# Shaping an antibody against an Acinetobacter DUF4926 protein

The target is a DUF4926 domain-containing protein from the Acinetobacter calcoaceticus/baumannii complex: MFNIVDVIKLKRDIPEEKLKAGDLGTIVEILQEEPVAVYEVEFCNDKGEAITTLSIEEKDMQLFYTA

The starting antibody Fv, numbered sequentially along its heavy (H:) and light (L:) chains: VH: EVQLQQSGPELEKPGASVKISCKASGYSTTSNGMNWVKQSNGKSLEWIGNIYTVNLKISYNQKFKGRATLTVDKSSSTAYMQLKSLTSEDSAVYYCARLFLPRLSLDYWGQGTTLTVSS VL: DIQMTQSPASLSASVGETVTITCRASKNIDEVLAWYQQKQGKSPQLLVYNSDSLYEGVPSRFSGSGSGTQFSLKINSLQPEDFGSYYCQHYSGGTVTFGGGTKLEIK

All structures and binding effects here are predicted, and none has been measured.

## The first heavy loop and the light chain

Trial 1 makes two mutations, H:S31K and L:V32I, and the predicted outcome is a steep decline in binding. H:Ser31 hydrogen-bonds to the target's Thr26 and Glu42, while L:Val32 rests on Tyr65 (target residues carry no prefix). The variant cannot be placed reliably, so its contacts are unknown, but lysine may be too long for the serine's spot.

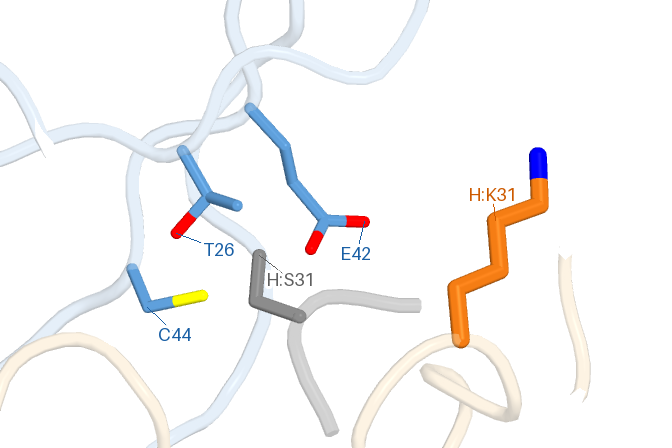
H:S31K laid onto the starting pose near Thr26, Glu42 and Cys44, with the old side chain gray, the new one orange and target residues blue. Only one of the repeated predictions is pictured each time, with dashes for its possible hydrogen bonds; only those that persist from model to model count as bonds in the text.

## The third heavy loop

The H:F100K, H:P102S variant of trial 2 is predicted to bind far worse. Originally, H:Phe100 covers Cys44 and Gly48, and H:Pro102 grazes Val7, Leu24 and Thr26. Again no dependable pose emerges, though trading a packed ring for a charge is plausibly costly.

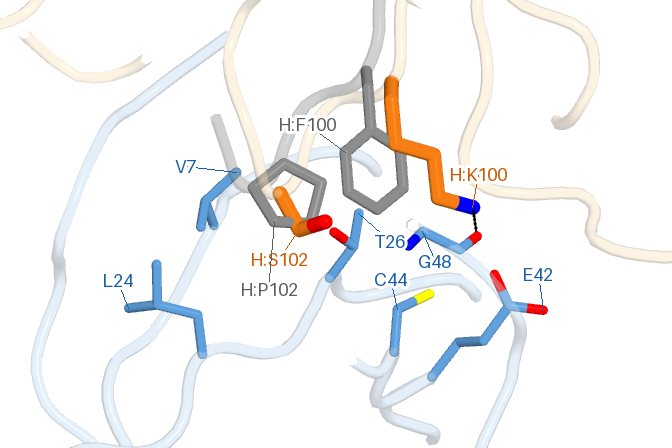
H:F100K and H:P102S near Val7, Leu24, Cys44 and Gly48.

Introducing H:R103T and H:L104S in trial 3 keeps predicted affinity about level. H:Thr103 loses arginine's hydrogen bond to the Asp46 backbone, while H:Ser104 keeps leucine's contact with Tyr65 and adds hydrogen bonding. Gains and losses may cancel, and the starting design remains the running best.

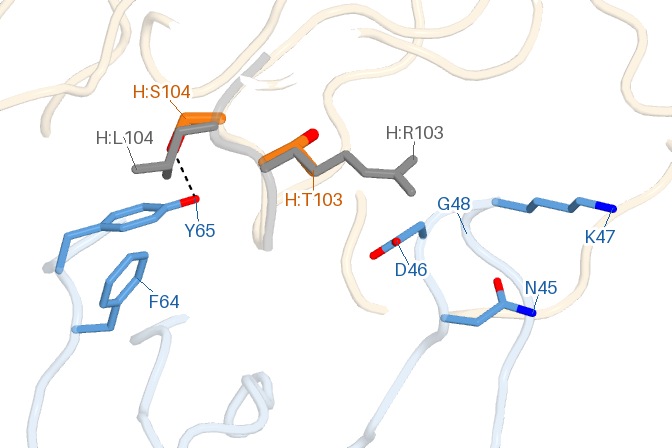
H:R103T and H:L104S near Asp46, Phe64 and Tyr65.

## Around Val28

Carrying H:T30K and L:Y91F, the modelled complex in trial 4 appears far more stable than the running best. H:Lys30 gives up threonine's side-chain hydrogen bond to Glu42, keeps the backbone one and lies against Val28, which may suit its long hydrocarbon stem. L:Phe91 retains tyrosine's hold on Tyr65 but leaves Ala67, and H:Asn55 now meets Ile4. Neither mutation can be credited alone, and both carry forward.

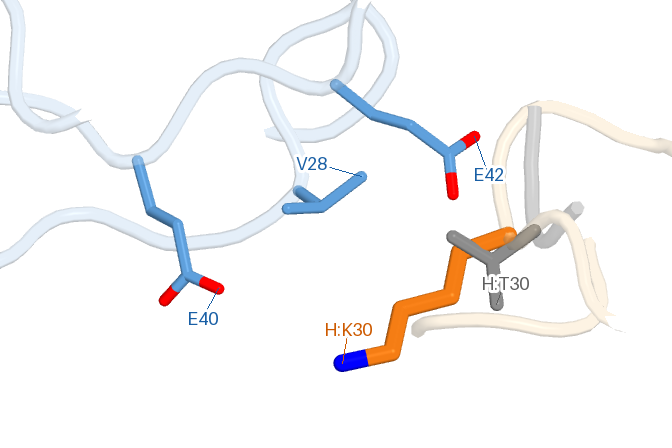
H:T30K beside Val28, Glu40 and Glu42.

Following H:K30H and L:G94F in trial 5, the complex shows impaired predicted binding. Histidine keeps lysine's contacts and adds a hydrogen bond to Glu42, while L:Phe94, like the glycine, only brushes Ala67. These contacts do not explain the decline.

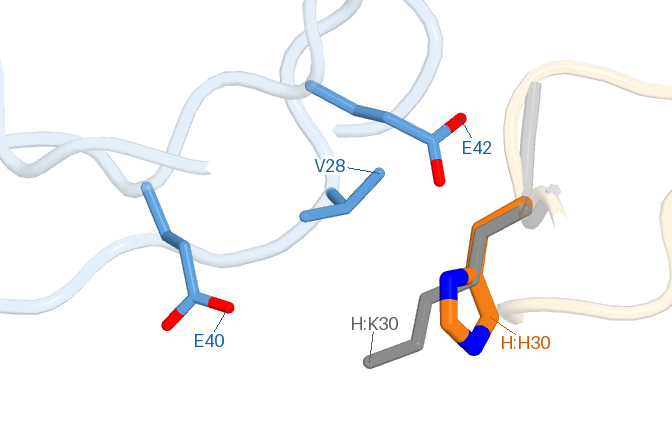
H:K30H beside Val28, Glu40 and Glu42.

Trial 6 sets H:K30R and H:V54D against the running best, which holds a large advantage in computed binding. Arginine preserves lysine's contacts and adds a salt bridge to Glu29. But where H:Val54 nestles against Ile4 and Val28, aspartate hardly reaches Val28. A charge on this greasy patch is the likelier problem.

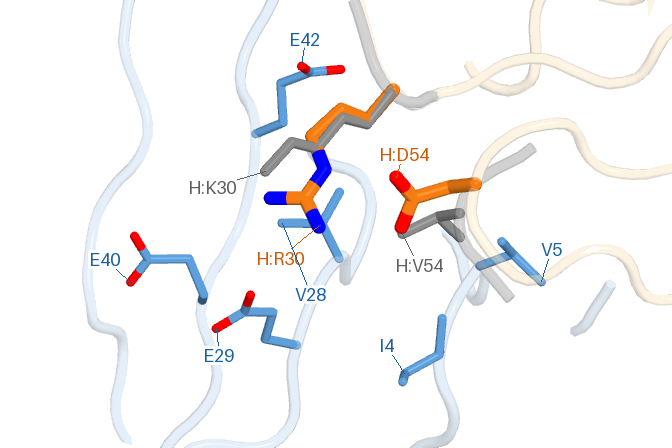
H:K30R and H:V54D near Ile4, Val28, Glu29 and Glu42.

Trial 7 brings in H:V54I and H:R103D, and predicted binding falls sharply. Isoleucine keeps Val28 but loses Ile4, and aspartate loses the bond to Asp46, perhaps through repulsion between the acids. The whole binder shifts, parting H:Phe100 from Cys44 and H:Leu101 from Val5.

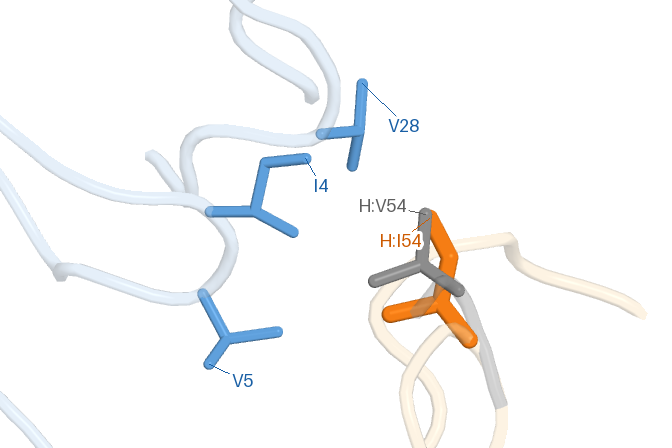
H:V54I beside Ile4, Val5 and Val28.

## From Glu42 to Ala50, and across to Tyr65

The H:F100M, H:L104F variant of trial 8 is expected to bind worse. Methionine still covers Cys44 and Gly48, and H:Phe104 extends leucine's Tyr65 contact to Val7 and Phe64. Elsewhere, H:Tyr52 loses Ala67 and H:Arg103 gains a salt bridge to Asp46, leaving no clear cause.

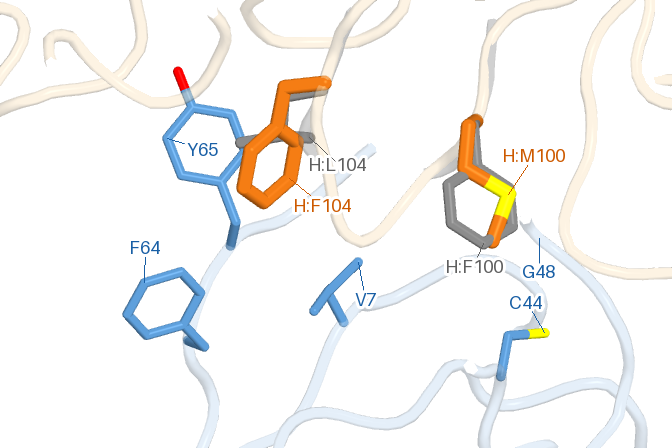
H:F100M and H:L104F near Val7, Cys44, Gly48, Phe64 and Tyr65.

Introducing H:S31Y and L:H90S in trial 9 greatly lowers predicted affinity. Tyrosine leans on Val28 and forfeits serine's bonds to Thr26 and Glu42, while H:Lys30 and H:Val54 both lose Val28. The ring seems to displace its neighbors. Light position 90 has no lasting target contact either way, though it could matter indirectly.

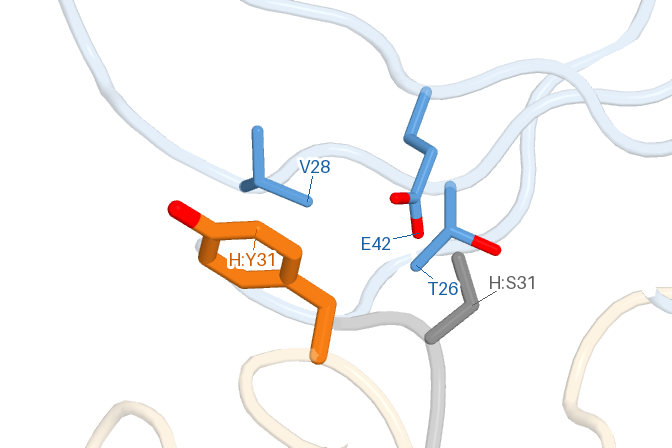
H:S31Y beside Thr26, Val28 and Glu42.

With H:T29S and H:L104Q, the modelled complex in trial 10 appears more stable than the running best. H:Thr29 touches Glu49 and Ala50, whereas serine touches only Ala50. Glutamine rests on Tyr65 as leucine does. The contacts offer no clear reason for the gain, and both mutations carry forward.

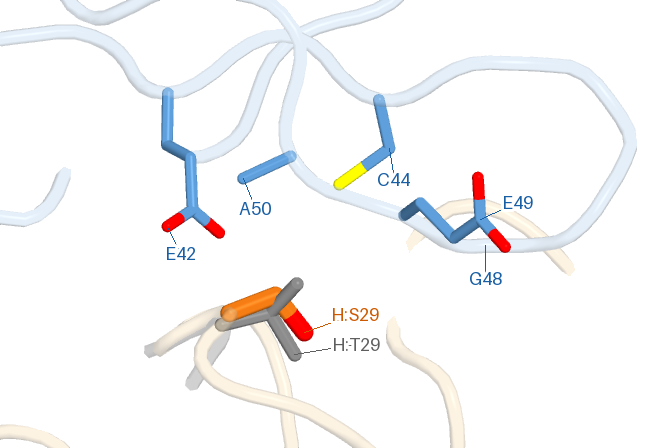
H:T29S beside Gly48, Glu49 and Ala50.

After H:S29K and L:G93S in trial 11, the complex shows weaker predicted binding. Lysine keeps Ala50 and regains Glu49, without forming a salt bridge. L:Gly93 skims Thr66 and Ala67, and its replacement skims only Ala67. Heavy position 29 may prefer a small residue, but the light mutation could also be responsible.

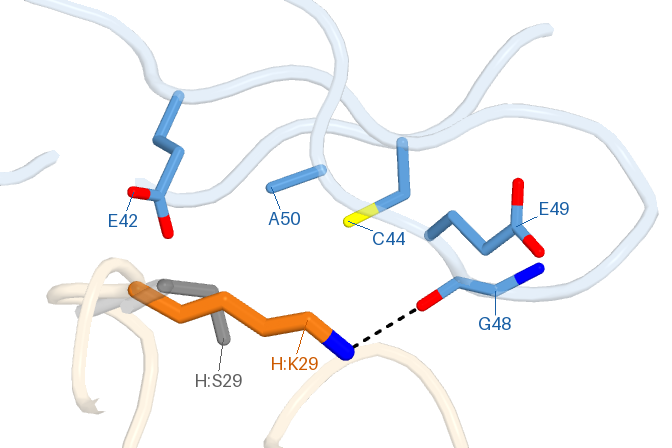
H:S29K beside Gly48, Glu49 and Ala50.

Trial 12 compares H:S31H and L:E56H with the running best, and predicted binding strongly favors the running best. H:His31 loses serine's hydrogen bonds and only grazes Glu42 and Gly48. L:His56 settles against Lys47, which glutamate merely brushes. As with lysine and tyrosine, a larger residue at heavy position 31 probably cannot reproduce serine's close polar fit.

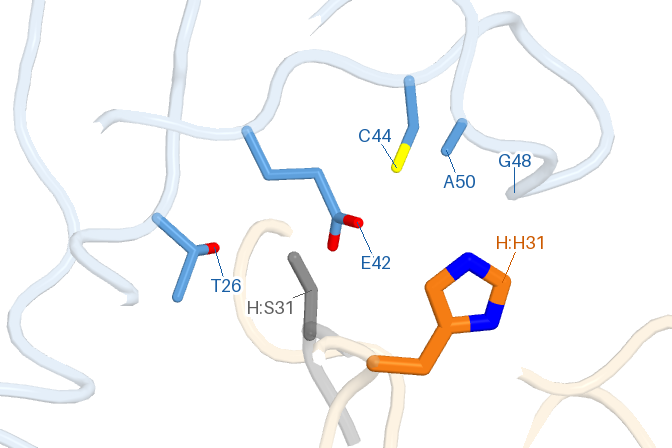
H:S31H near Thr26, Glu42 and Gly48.

Trial 13 makes the mutations H:R98S and L:V32L, and the result is a large drop in predicted binding. Arginine's faint contact with Gly48 disappears, as does valine's packing against Tyr65. H:Ser31 also loses its bond to Thr26, suggesting that one or both original residues help seat the binder.

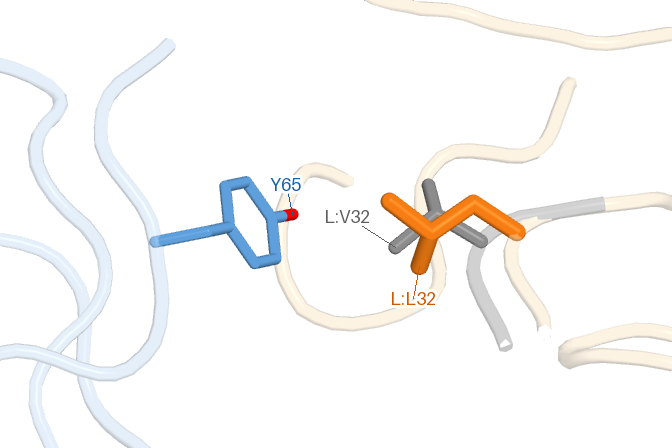
L:V32L near Tyr65.

## Between Val5 and Asp46

The H:F100Y, H:L101Y variant of trial 14 is predicted to bind far worse. H:Tyr100 stays on Cys44 and Gly48. H:Tyr101 keeps leucine's Val5 contact, adding Ala67 and a backbone hydrogen bond to Tyr65. The contacts do not explain the loss, although burying hydroxyl groups could carry a cost.

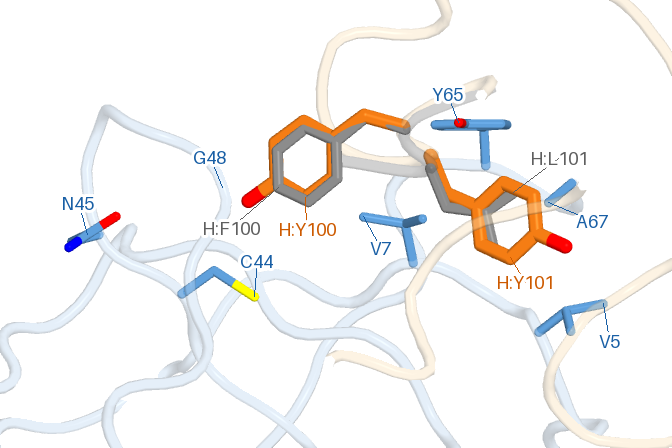
H:F100Y and H:L101Y near Val5, Cys44, Gly48, Tyr65 and Ala67.

Introducing H:F100H and H:L101F in trial 15 lowers computed affinity. Histidine retains Cys44 and Gly48, while H:Phe101 spreads from Val5 to Val7, Thr26 and Ala67. Every replacement of H:Phe100 so far accompanies a decline, suggesting that a nonpolar ring fits best, though none is tested alone.

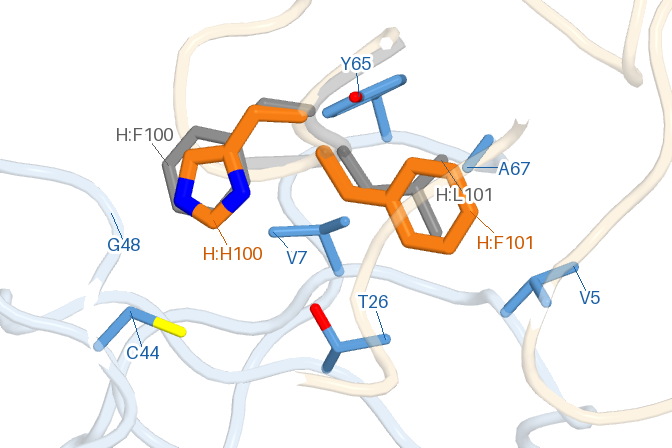
H:F100H and H:L101F near Val5, Val7, Thr26, Cys44 and Gly48.

Carrying H:P102L and H:R103H, the modelled complex in trial 16 appears more stable than the running best. Where proline only skims the surface, leucine packs against Val7, Leu24, Gly25 and Cys44, plausibly filling an underused hydrophobic patch. Histidine stays against Asp46, hydrogen-bonding to its side chain where arginine bonds to its backbone. H:Arg98 also gains a bond to the Lys47 backbone. Either mutation may contribute, and both carry forward.

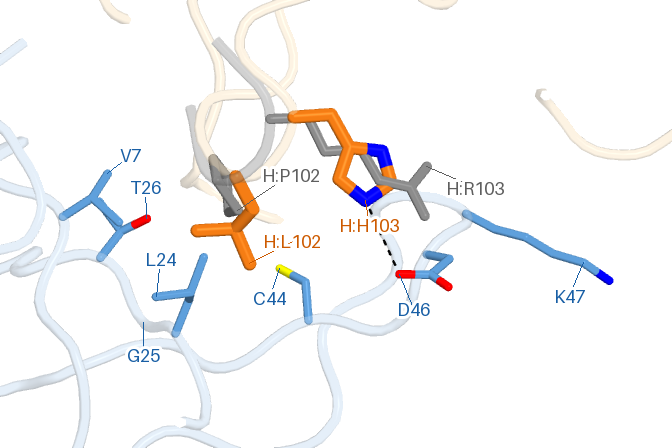
H:P102L and H:R103H near Val7, Leu24, Gly25, Cys44 and Asp46.

Following H:H103Y and H:Q104K in trial 17, the complex shows severely impaired predicted binding. Tyrosine moves the hydrogen bond back to the Asp46 backbone, and lysine stays on Tyr65. Meanwhile H:Leu102 loses Gly25 and Cys44, and L:Phe91 no longer packs against Tyr65, so the damage may come through unsettled neighbors.

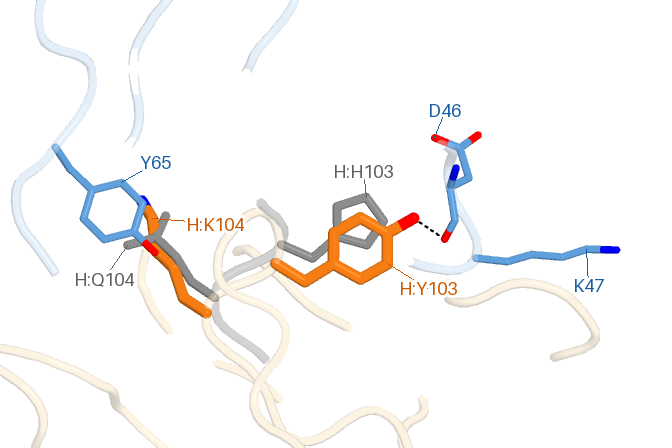
H:H103Y and H:Q104K near Asp46, Lys47 and Tyr65.

## The whole interface

The overall best is the trial 16 design, predicted to bind far better than the start. It carries H:T29S, H:T30K, H:P102L, H:R103H, H:L104Q and L:Y91F.

Its sequence is: VH: EVQLQQSGPELEKPGASVKISCKASGYSSKSNGMNWVKQSNGKSLEWIGNIYTVNLKISYNQKFKGRATLTVDKSSSTAYMQLKSLTSEDSAVYYCARLFLLHQSLDYWGQGTTLTVSS VL: DIQMTQSPASLSASVGETVTITCRASKNIDEVLAWYQQKQGKSPQLLVYNSDSLYEGVPSRFSGSGSGTQFSLKINSLQPEDFGSYYCQHFSGGTVTFGGGTKLEIK

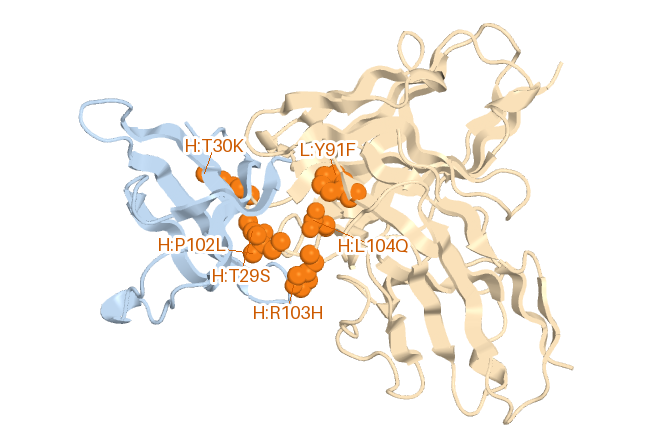
The final complex, with the target pale blue, the binder pale orange and side chains that differ from the start as orange spheres.

Because the mutations come in pairs, preferences at single positions are inferences. The predictions favor a small polar anchor, H:Ser31, bonded to Thr26 and Glu42, alongside a compact H:Ser29 and the long stem of H:Lys30 on Val28. They also favor closely fitted nonpolar side chains: H:Val54 on Ile4 and Val28, H:Phe100 on Cys44 and Gly48, H:Leu101 on Val5, and H:Leu102 on the patch around Val7 and Leu24. H:His103 supplies a hydrogen-bonding partner for Asp46, while the uncharged H:Gln104 and aromatic L:Phe91 rest against Tyr65.

The predictions disfavor bulk at heavy position 31, acids at heavy 54 and 103, replacing H:Phe100, rings at heavy 101 and enlarging L:Val32. Extra contacts alone often fail to improve predicted binding, so the favored designs fill the hydrophobic surface while leaving the serine anchor and its neighbors in place.